# A nanobody against an Lcl C-terminal domain

The surface covered by this nanobody was made mostly of loops, rich in glycine, asparagine and aspartate, with a short stretch of helix alongside. It belonged to the target, an Lcl C-terminal domain-containing protein from Gammaproteobacteria. All structures and binding outcomes here were predicted, not measured.

Target sequence: MKAGAGHAGFDFTKLDASGDDLPASATSWNCVRDNVTGLVWEVKTDDGGLHDKDNLYTWYSTDSSNNAGDAGTENGGANTQAFVDSVNAAGWCGANDWRLPSRRELRSIANLSRNNPAIDADYFPNTRNSYYWSSSPHAVFSNQAWGIDFGAGGDFGDYKSADYSVRLVRGGL

Starting nanobody: QVQLQESGGGLVQAGGSLRLSCAASGSIADIKFVTWYRQAPGKQREWVATMYKNGSTVYASSVEGRFTLSRDNAKNTVYLQMNSLKPEDTAVYYCNLAKGRGSYWGQGTQVTVSS

Co-folded model of the target and the binder:
Amino acid sequence: MKAGAGHAGFDFTKLDASGDDLPASATSWNCVRDNVTGLVWEVKTDDGGLHDKDNLYTWYSTDSSNNAGDAGTENGGANTQAFVDSVNAAGWCGANDWRLPSRRELRSIANLSRNNPAIDADYFPNTRNSYYWSSSPHAVFSNQAWGIDFGAGGDFGDYKSADYSVRLVRGGL
Amino acid sequence: QVQLQESGGGLVQAGGSLRLSCAASGSIADIKFVTWYRQAPGKQREWVATMYKNGSTVYASSVEGRFTLSRDNAKNTVYLQMNSLKPEDTAVYYCNLAKGRGSYWGQGTQVTVSS
Repeated sequence: MKAGAGHAGFDFTKLDASGDDLPASATSWNCVRDNVTGLVWEVKTDDGGLHDKDNLYTWYSTDSSNNAGDAGTENGGANTQAFVDSVNAAGWCGANDWRLPSRRELRSIANLSRNNPAIDADYFPNTRNSYYWSSSPHAVFSNQAWGIDFGAGGDFGDYKSADYSVRLVRGGL
Repeated sequence: QVQLQESGGGLVQAGGSLRLSCAASGSIADIKFVTWYRQAPGKQREWVATMYKNGSTVYASSVEGRFTLSRDNAKNTVYLQMNSLKPEDTAVYYCNLAKGRGSYWGQGTQVTVSS
């Protein structure tokens, strides 16, 4: 079930680049707090910068406890680990504990009553109707990882060498 | 295929400055981003700084305020200006260019900071 799908069940607050609350009427914001889950989500941009929707990343993690024995594809700086490091170095929205979302967390912002993309675009502009990586490696195929398809709203597994979108999260830990 | 060549390394005393260049064999106007890394002997490669397509930059905390990225699209070159250098900045510096679905490495340039 998508969170709050049947009603006014989604409850988001816009945040600025320092992590401070903005009014619902704000026309520019950098992060979103999900008031139901307590998670804070990265908002994508279309500006050619760090958070640009068109920056795609291969799946890469040197954390042997969470990569199923295969670090994946580094692709220089165009990988999920490097992106996490860059967002944390920027202190984005006043924080440095950004991470890839789990499959479950990423699914929690999917809005299956919508499509193209399957998300609340009033809070998550610049969401591609395409694949977003999760933190979950594939348990059986060690060269693969899991993600969420925000076009159709389902889970997918693919090779870590594929380059897909990434939306980071923090909190809930 | 894009070829990259770093230059501008050398020996400098602590507190000094160097400017590194990363020259590309083709246009850099349409790149996704350029990343500088460094590797000291016996250590893992460390991220230093990234410049994005729109010219915005992010720096590792160890270099922020001392290092500055810039670019010259006419020369297809990205620069890393390194000020207030410290002995711990001693390393081989590499640039990496993300373009299309690929990325490309240079050969590296040695920076040595003496105390």

Residues are numbered sequentially along each chain, not by an antibody scheme. Every mutation was made in the binder, and each mutant was compared with the current lead, initially the starting nanobody.

## CDR1 and CDR2 on the target surface

F33H changed a CDR1 phenylalanine that lay against target N55, Y57, G77 and A78. Predicted affinity following F33H turned out far lower, and no reliable bound arrangement emerged. Histidine is smaller and more polar, so it probably made a poor substitute for the phenyl ring.

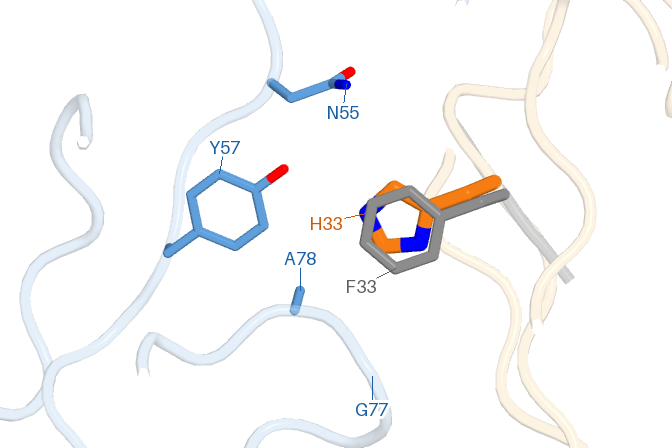
F33H beside target N55, Y57, G77 and A78, with the old side chain gray, the new one orange and target residues blue. Throughout, dashed lines are the polar contacts of just the one model drawn; the discussion ignores those that don't recur across predictions.

K53R+V58I altered CDR2, where K53 touched target G48 and hydrogen-bonded to it backbone to backbone, while V58 rested on helix residues S86, A89 and A90. Per the model, the pair probably boosted affinity, and this mutant became the current lead. R53 kept the G48 contacts and added a salt bridge to target D52. I58 retained only S86, and binder N96 stopped packing against target G76. The salt bridge was a plausible source of the gain, although neither mutation was tested alone.

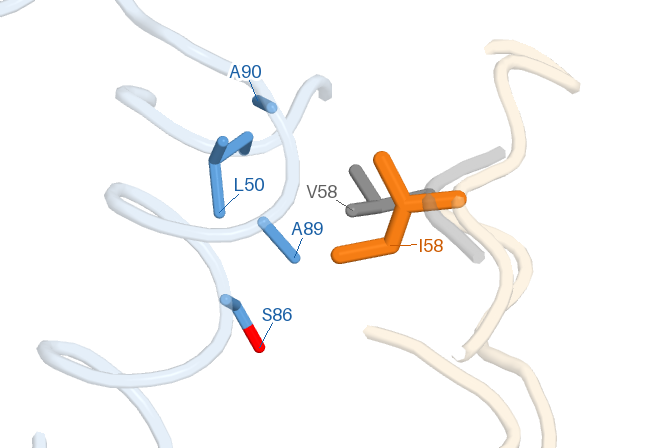
V58I with target L50, S86, A89 and A90.

F33R put arginine in place of the ring covering target N55, Y57, G77 and A78. The sequence containing F33R was predicted to bind far more loosely, and the model could not place it with confidence. A flexible, charged side chain presumably suited this uncharged patch poorly.

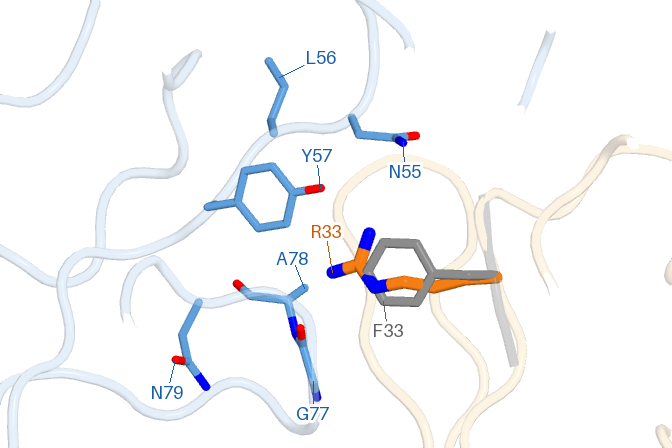
F33R, laid onto the earlier design's pose, near target N55, Y57, G77 and A78.

N54T replaced a CDR2 asparagine that packed against target D47 and G48 and hydrogen-bonded to the backbone of both. Computed affinity following N54T turned out much lower, with no dependable pose. Threonine is also polar, but it branches close to the backbone and may have lacked the reach or conformation those bonds required.

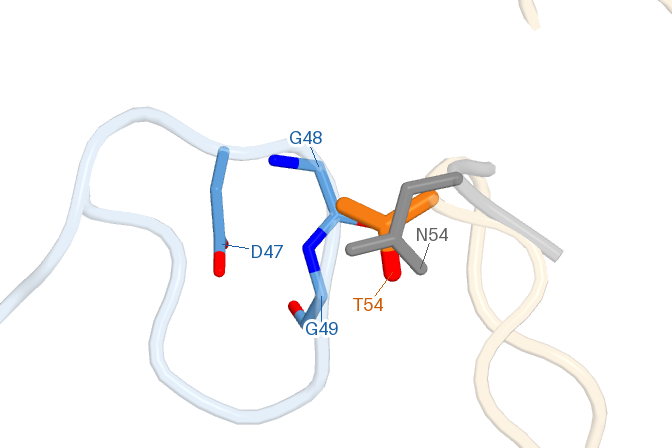
N54T, laid onto the earlier design's pose, beside target D47, G48 and G49.

## CDR1 and the CDR3 contact with target D163

F33T+R101N changed both the ring over the target Y57 patch and a CDR3 arginine that met target D163 through a salt bridge, packing and a hydrogen bond to its backbone. Per the model, the pair probably lowered affinity sharply. T33 made no consistent contact and N101 only grazed D163, although I58 regained target A89 and A90. The earlier position 33 mutants made the missing ring a likely cause, but the two effects could not be separated.

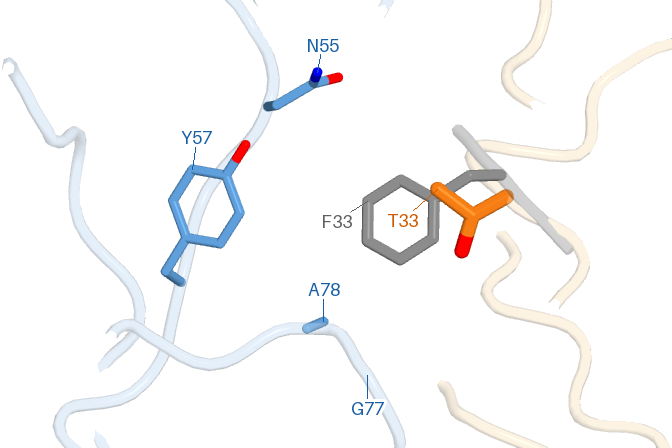
F33T with target N55, Y57, G77 and A78.

R101E+G102Y reversed the charge facing target D163 and enlarged a glycine that only brushed target N75. This sequence was predicted to bind more loosely. E101 made only glancing contact with N75 and D163, and Y102 hardly engaged N75, though binder S103 gained a backbone hydrogen bond to it. Repulsion between glutamate and aspartate, the added bulk, or both could have been responsible.

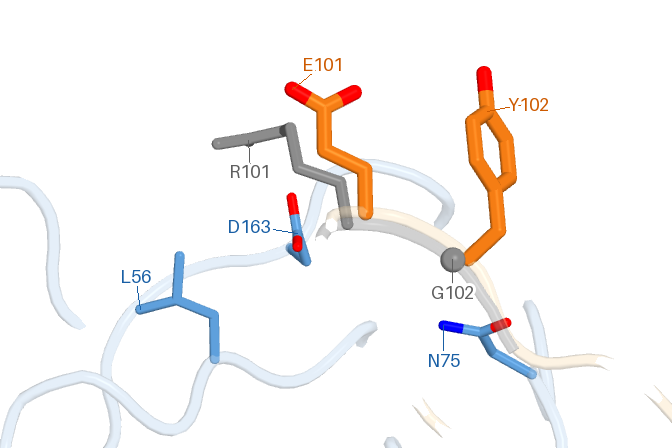
R101E+G102Y near target L56, N75 and D163.

## CDR2 between the target loop and helix

R53G removed the side chain that lay against target G48 and paired with D52. Modelled affinity following R53G turned out lower. The backbone bond to G48 survived and binder K32 gained a hydrogen bond to the backbone of target D54, but the packing and salt bridge disappeared. The arginine side chain therefore seemed to contribute, although glycine may also have made the loop more flexible.

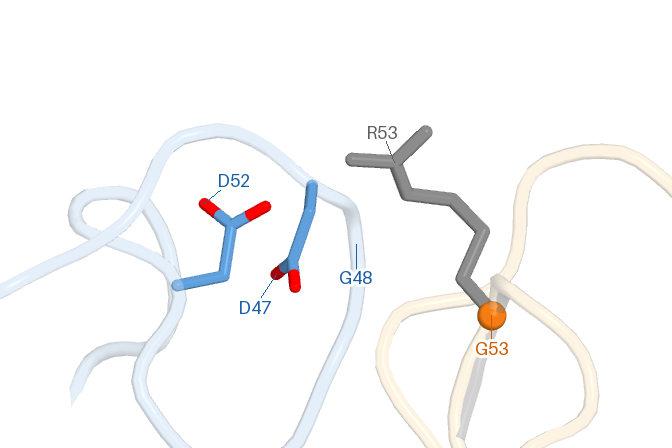
R53G with target D47, G48 and D52.

I58W enlarged the residue resting on target S86. Per the model, it probably lowered affinity by a wide margin. W58 touched target L50 and A90 instead, and binder N96 recovered its packing against target G76. These contacts did not explain the drop, but the indole may have been too bulky to sit well against the helix.

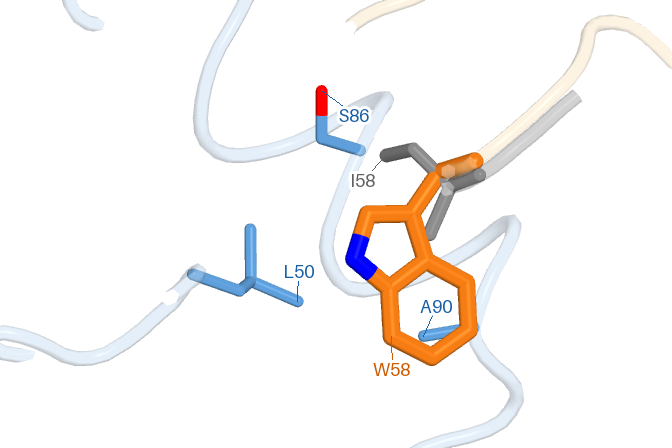
I58W with target L50, S86 and A90.

Y52W enlarged the aromatic residue lying on target G49 and L50. The sequence containing Y52W was predicted to bind more tightly and became the current lead. W52 kept both contacts and reached target S86, while I58 shifted from S86 to A89 and A90. Binder S103 also gained a backbone hydrogen bond to target N75. Glycine leaves a loop's backbone exposed, and the broader ring probably covered this flat spot and the neighboring leucine more fully.

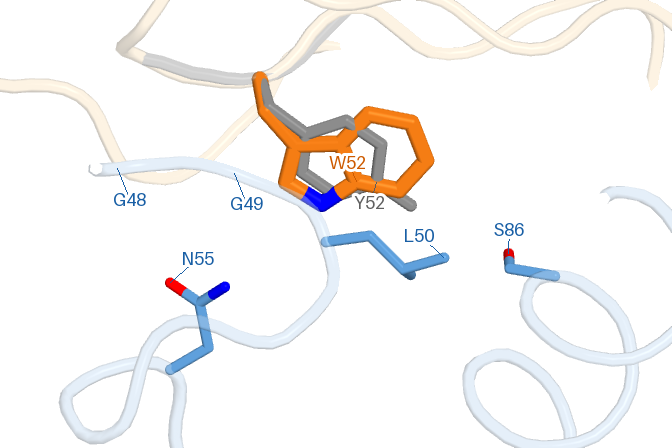
Y52W with target G48, G49, L50, N55 and S86.

## The three CDRs along the target loops

R101S shortened the arginine that formed a salt bridge with target D163. Predicted affinity following R101S turned out essentially unchanged, and the current lead kept its arginine. S101 lost the bridge but made a backbone hydrogen bond to target N75. The bridge thus appeared dispensable, so its loss alone was unlikely to explain the earlier double mutants.

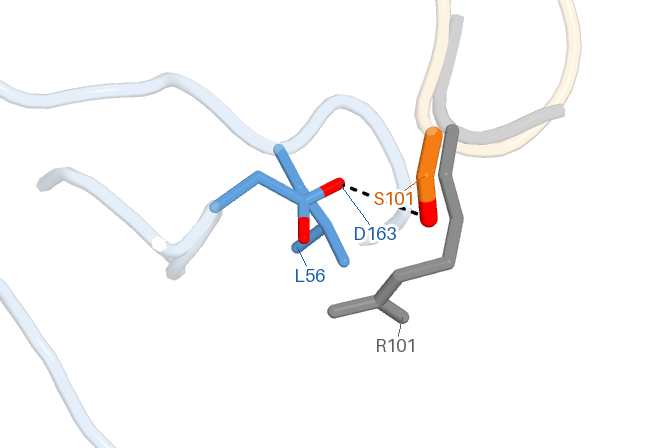
R101S with target L56 and D163.

K32R+N54G changed a CDR1 lysine that skimmed target G48, D54, N55 and L56, along with the asparagine bonded to target D47 and G48. Per the model, the pair probably reduced affinity greatly. The nanobody adopted a different pose, in which R32 formed a salt bridge with target D163 and G54 had no stable contact. Losing the asparagine may have released CDR2, although K32R could also have contributed.

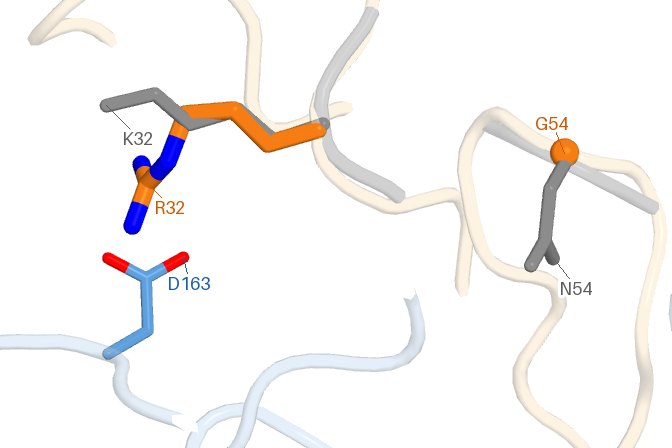
K32R+N54G with target D163, the old binder laid onto the new pose.

G102S added a small side chain where the binder just brushed target N75. This sequence was predicted to bind about as tightly as before, and the mutation was not carried forward. S102 stayed at the fringe of N75, suggesting that this position contributed little to the interface.

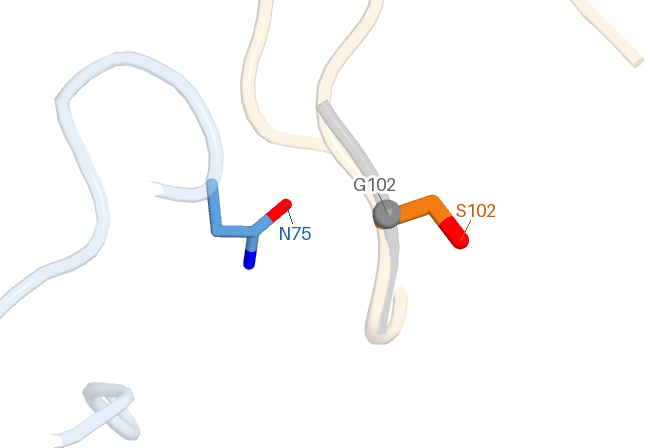
G102S beside target N75.

K32Q+N54L again replaced the lightly contacting lysine and the asparagine that held target D47 and G48. Computed affinity following these mutations turned out far lower, and no convincing complex emerged. Leucine resembles asparagine in size but has no side-chain hydrogen-bonding groups. That offered a likely reason, though the effect of K32Q remained unknown.

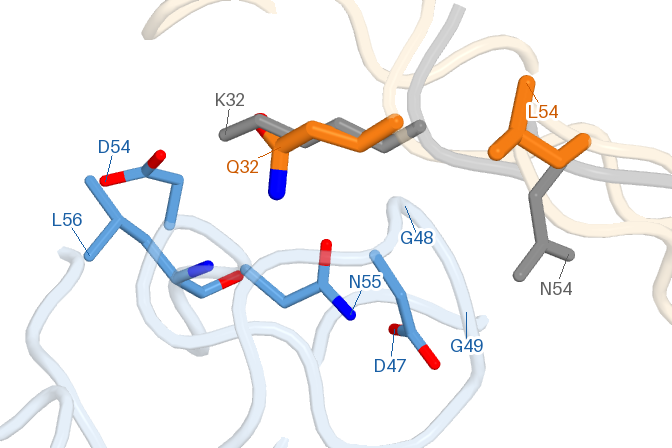
K32Q+N54L near target D47, G48, G49, D54, N55 and L56.

F33S removed the ring that, in the current lead, covered target Y57, G77 and A78. Per the model, it probably weakened binding severely. S33 found no lasting contact, binder N54 stopped packing against target D47, and binder S103 lost a backbone bond to target N75. Binder Y37 gained a hydrogen bond to the backbone of target G76. As with the other replacements here, the nonpolar ring seemed to be what was missing.

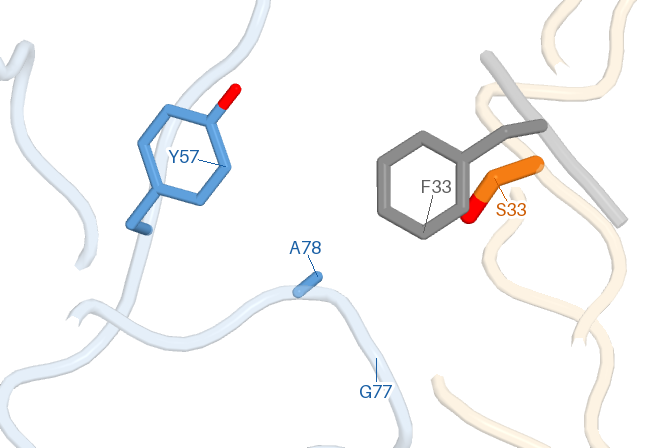
F33S with target Y57, G77 and A78.

A98V enlarged a CDR3 alanine that scarcely reached target A78. The sequence containing A98V was predicted to bind more tightly and became the current lead. V98 packed against A78 and binder R101 gained a hydrogen bond to the backbone of target D163, while binder S103 lost a hydrogen bond each to target N75 and G76. The two extra methyl groups probably filled a small gap in the patch that F33 also covered.

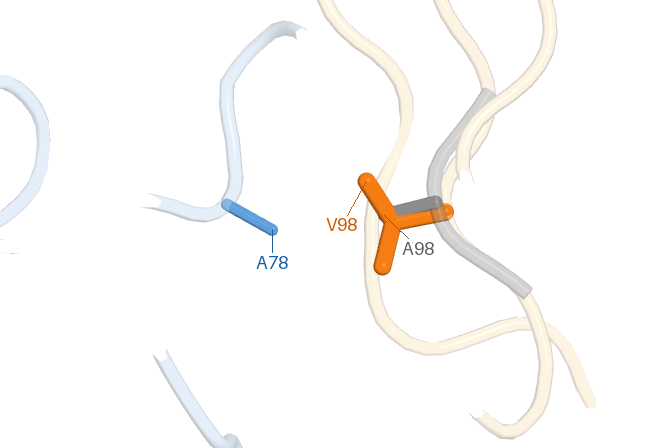
A98V beside target A78.

## The interface as a whole

The best design carried Y52W+K53R+V58I+A98V. It was predicted to bind far better than the starting nanobody, with a confidently modelled interface.

Final sequence: QVQLQESGGGLVQAGGSLRLSCAASGSIADIKFVTWYRQAPGKQREWVATMWRNGSTIYASSVEGRFTLSRDNAKNTVYLQMNSLKPEDTAVYYCNLVKGRGSYWGQGTQVTVSS

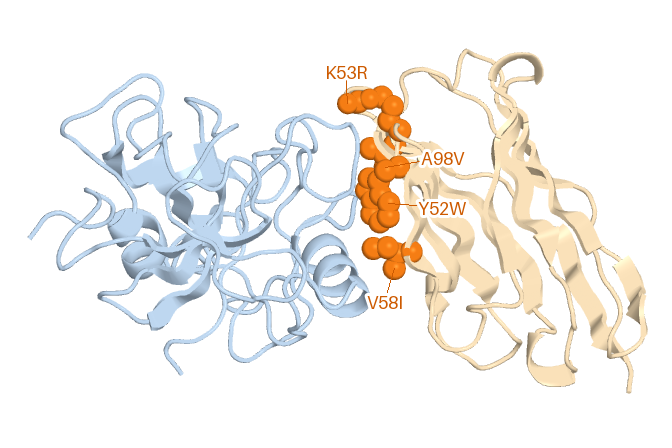
The final complex, with the target pale blue, the binder pale orange and side chains that differ from the start shown as orange spheres.

The predictions favored two anchors in the binder: phenylalanine at 33, over target N55, Y57, G77 and A78, and asparagine at 54, bonded to the target's D47 and G48 backbone. Around them, they favored tryptophan at 52 on target G49 and L50, arginine at 53 near target D52, a medium aliphatic residue at 58 against the helix, and valine at 98 on target A78.

Binder R45, W47, N96, S103 and W105 also made contacts but were never varied. Positions 101 and 102 each tolerated serine. The predictions argued against polar or charged replacements for F33, substitution of N54, glycine at 53, tryptophan at 58, and glutamate at 101 combined with tyrosine at 102.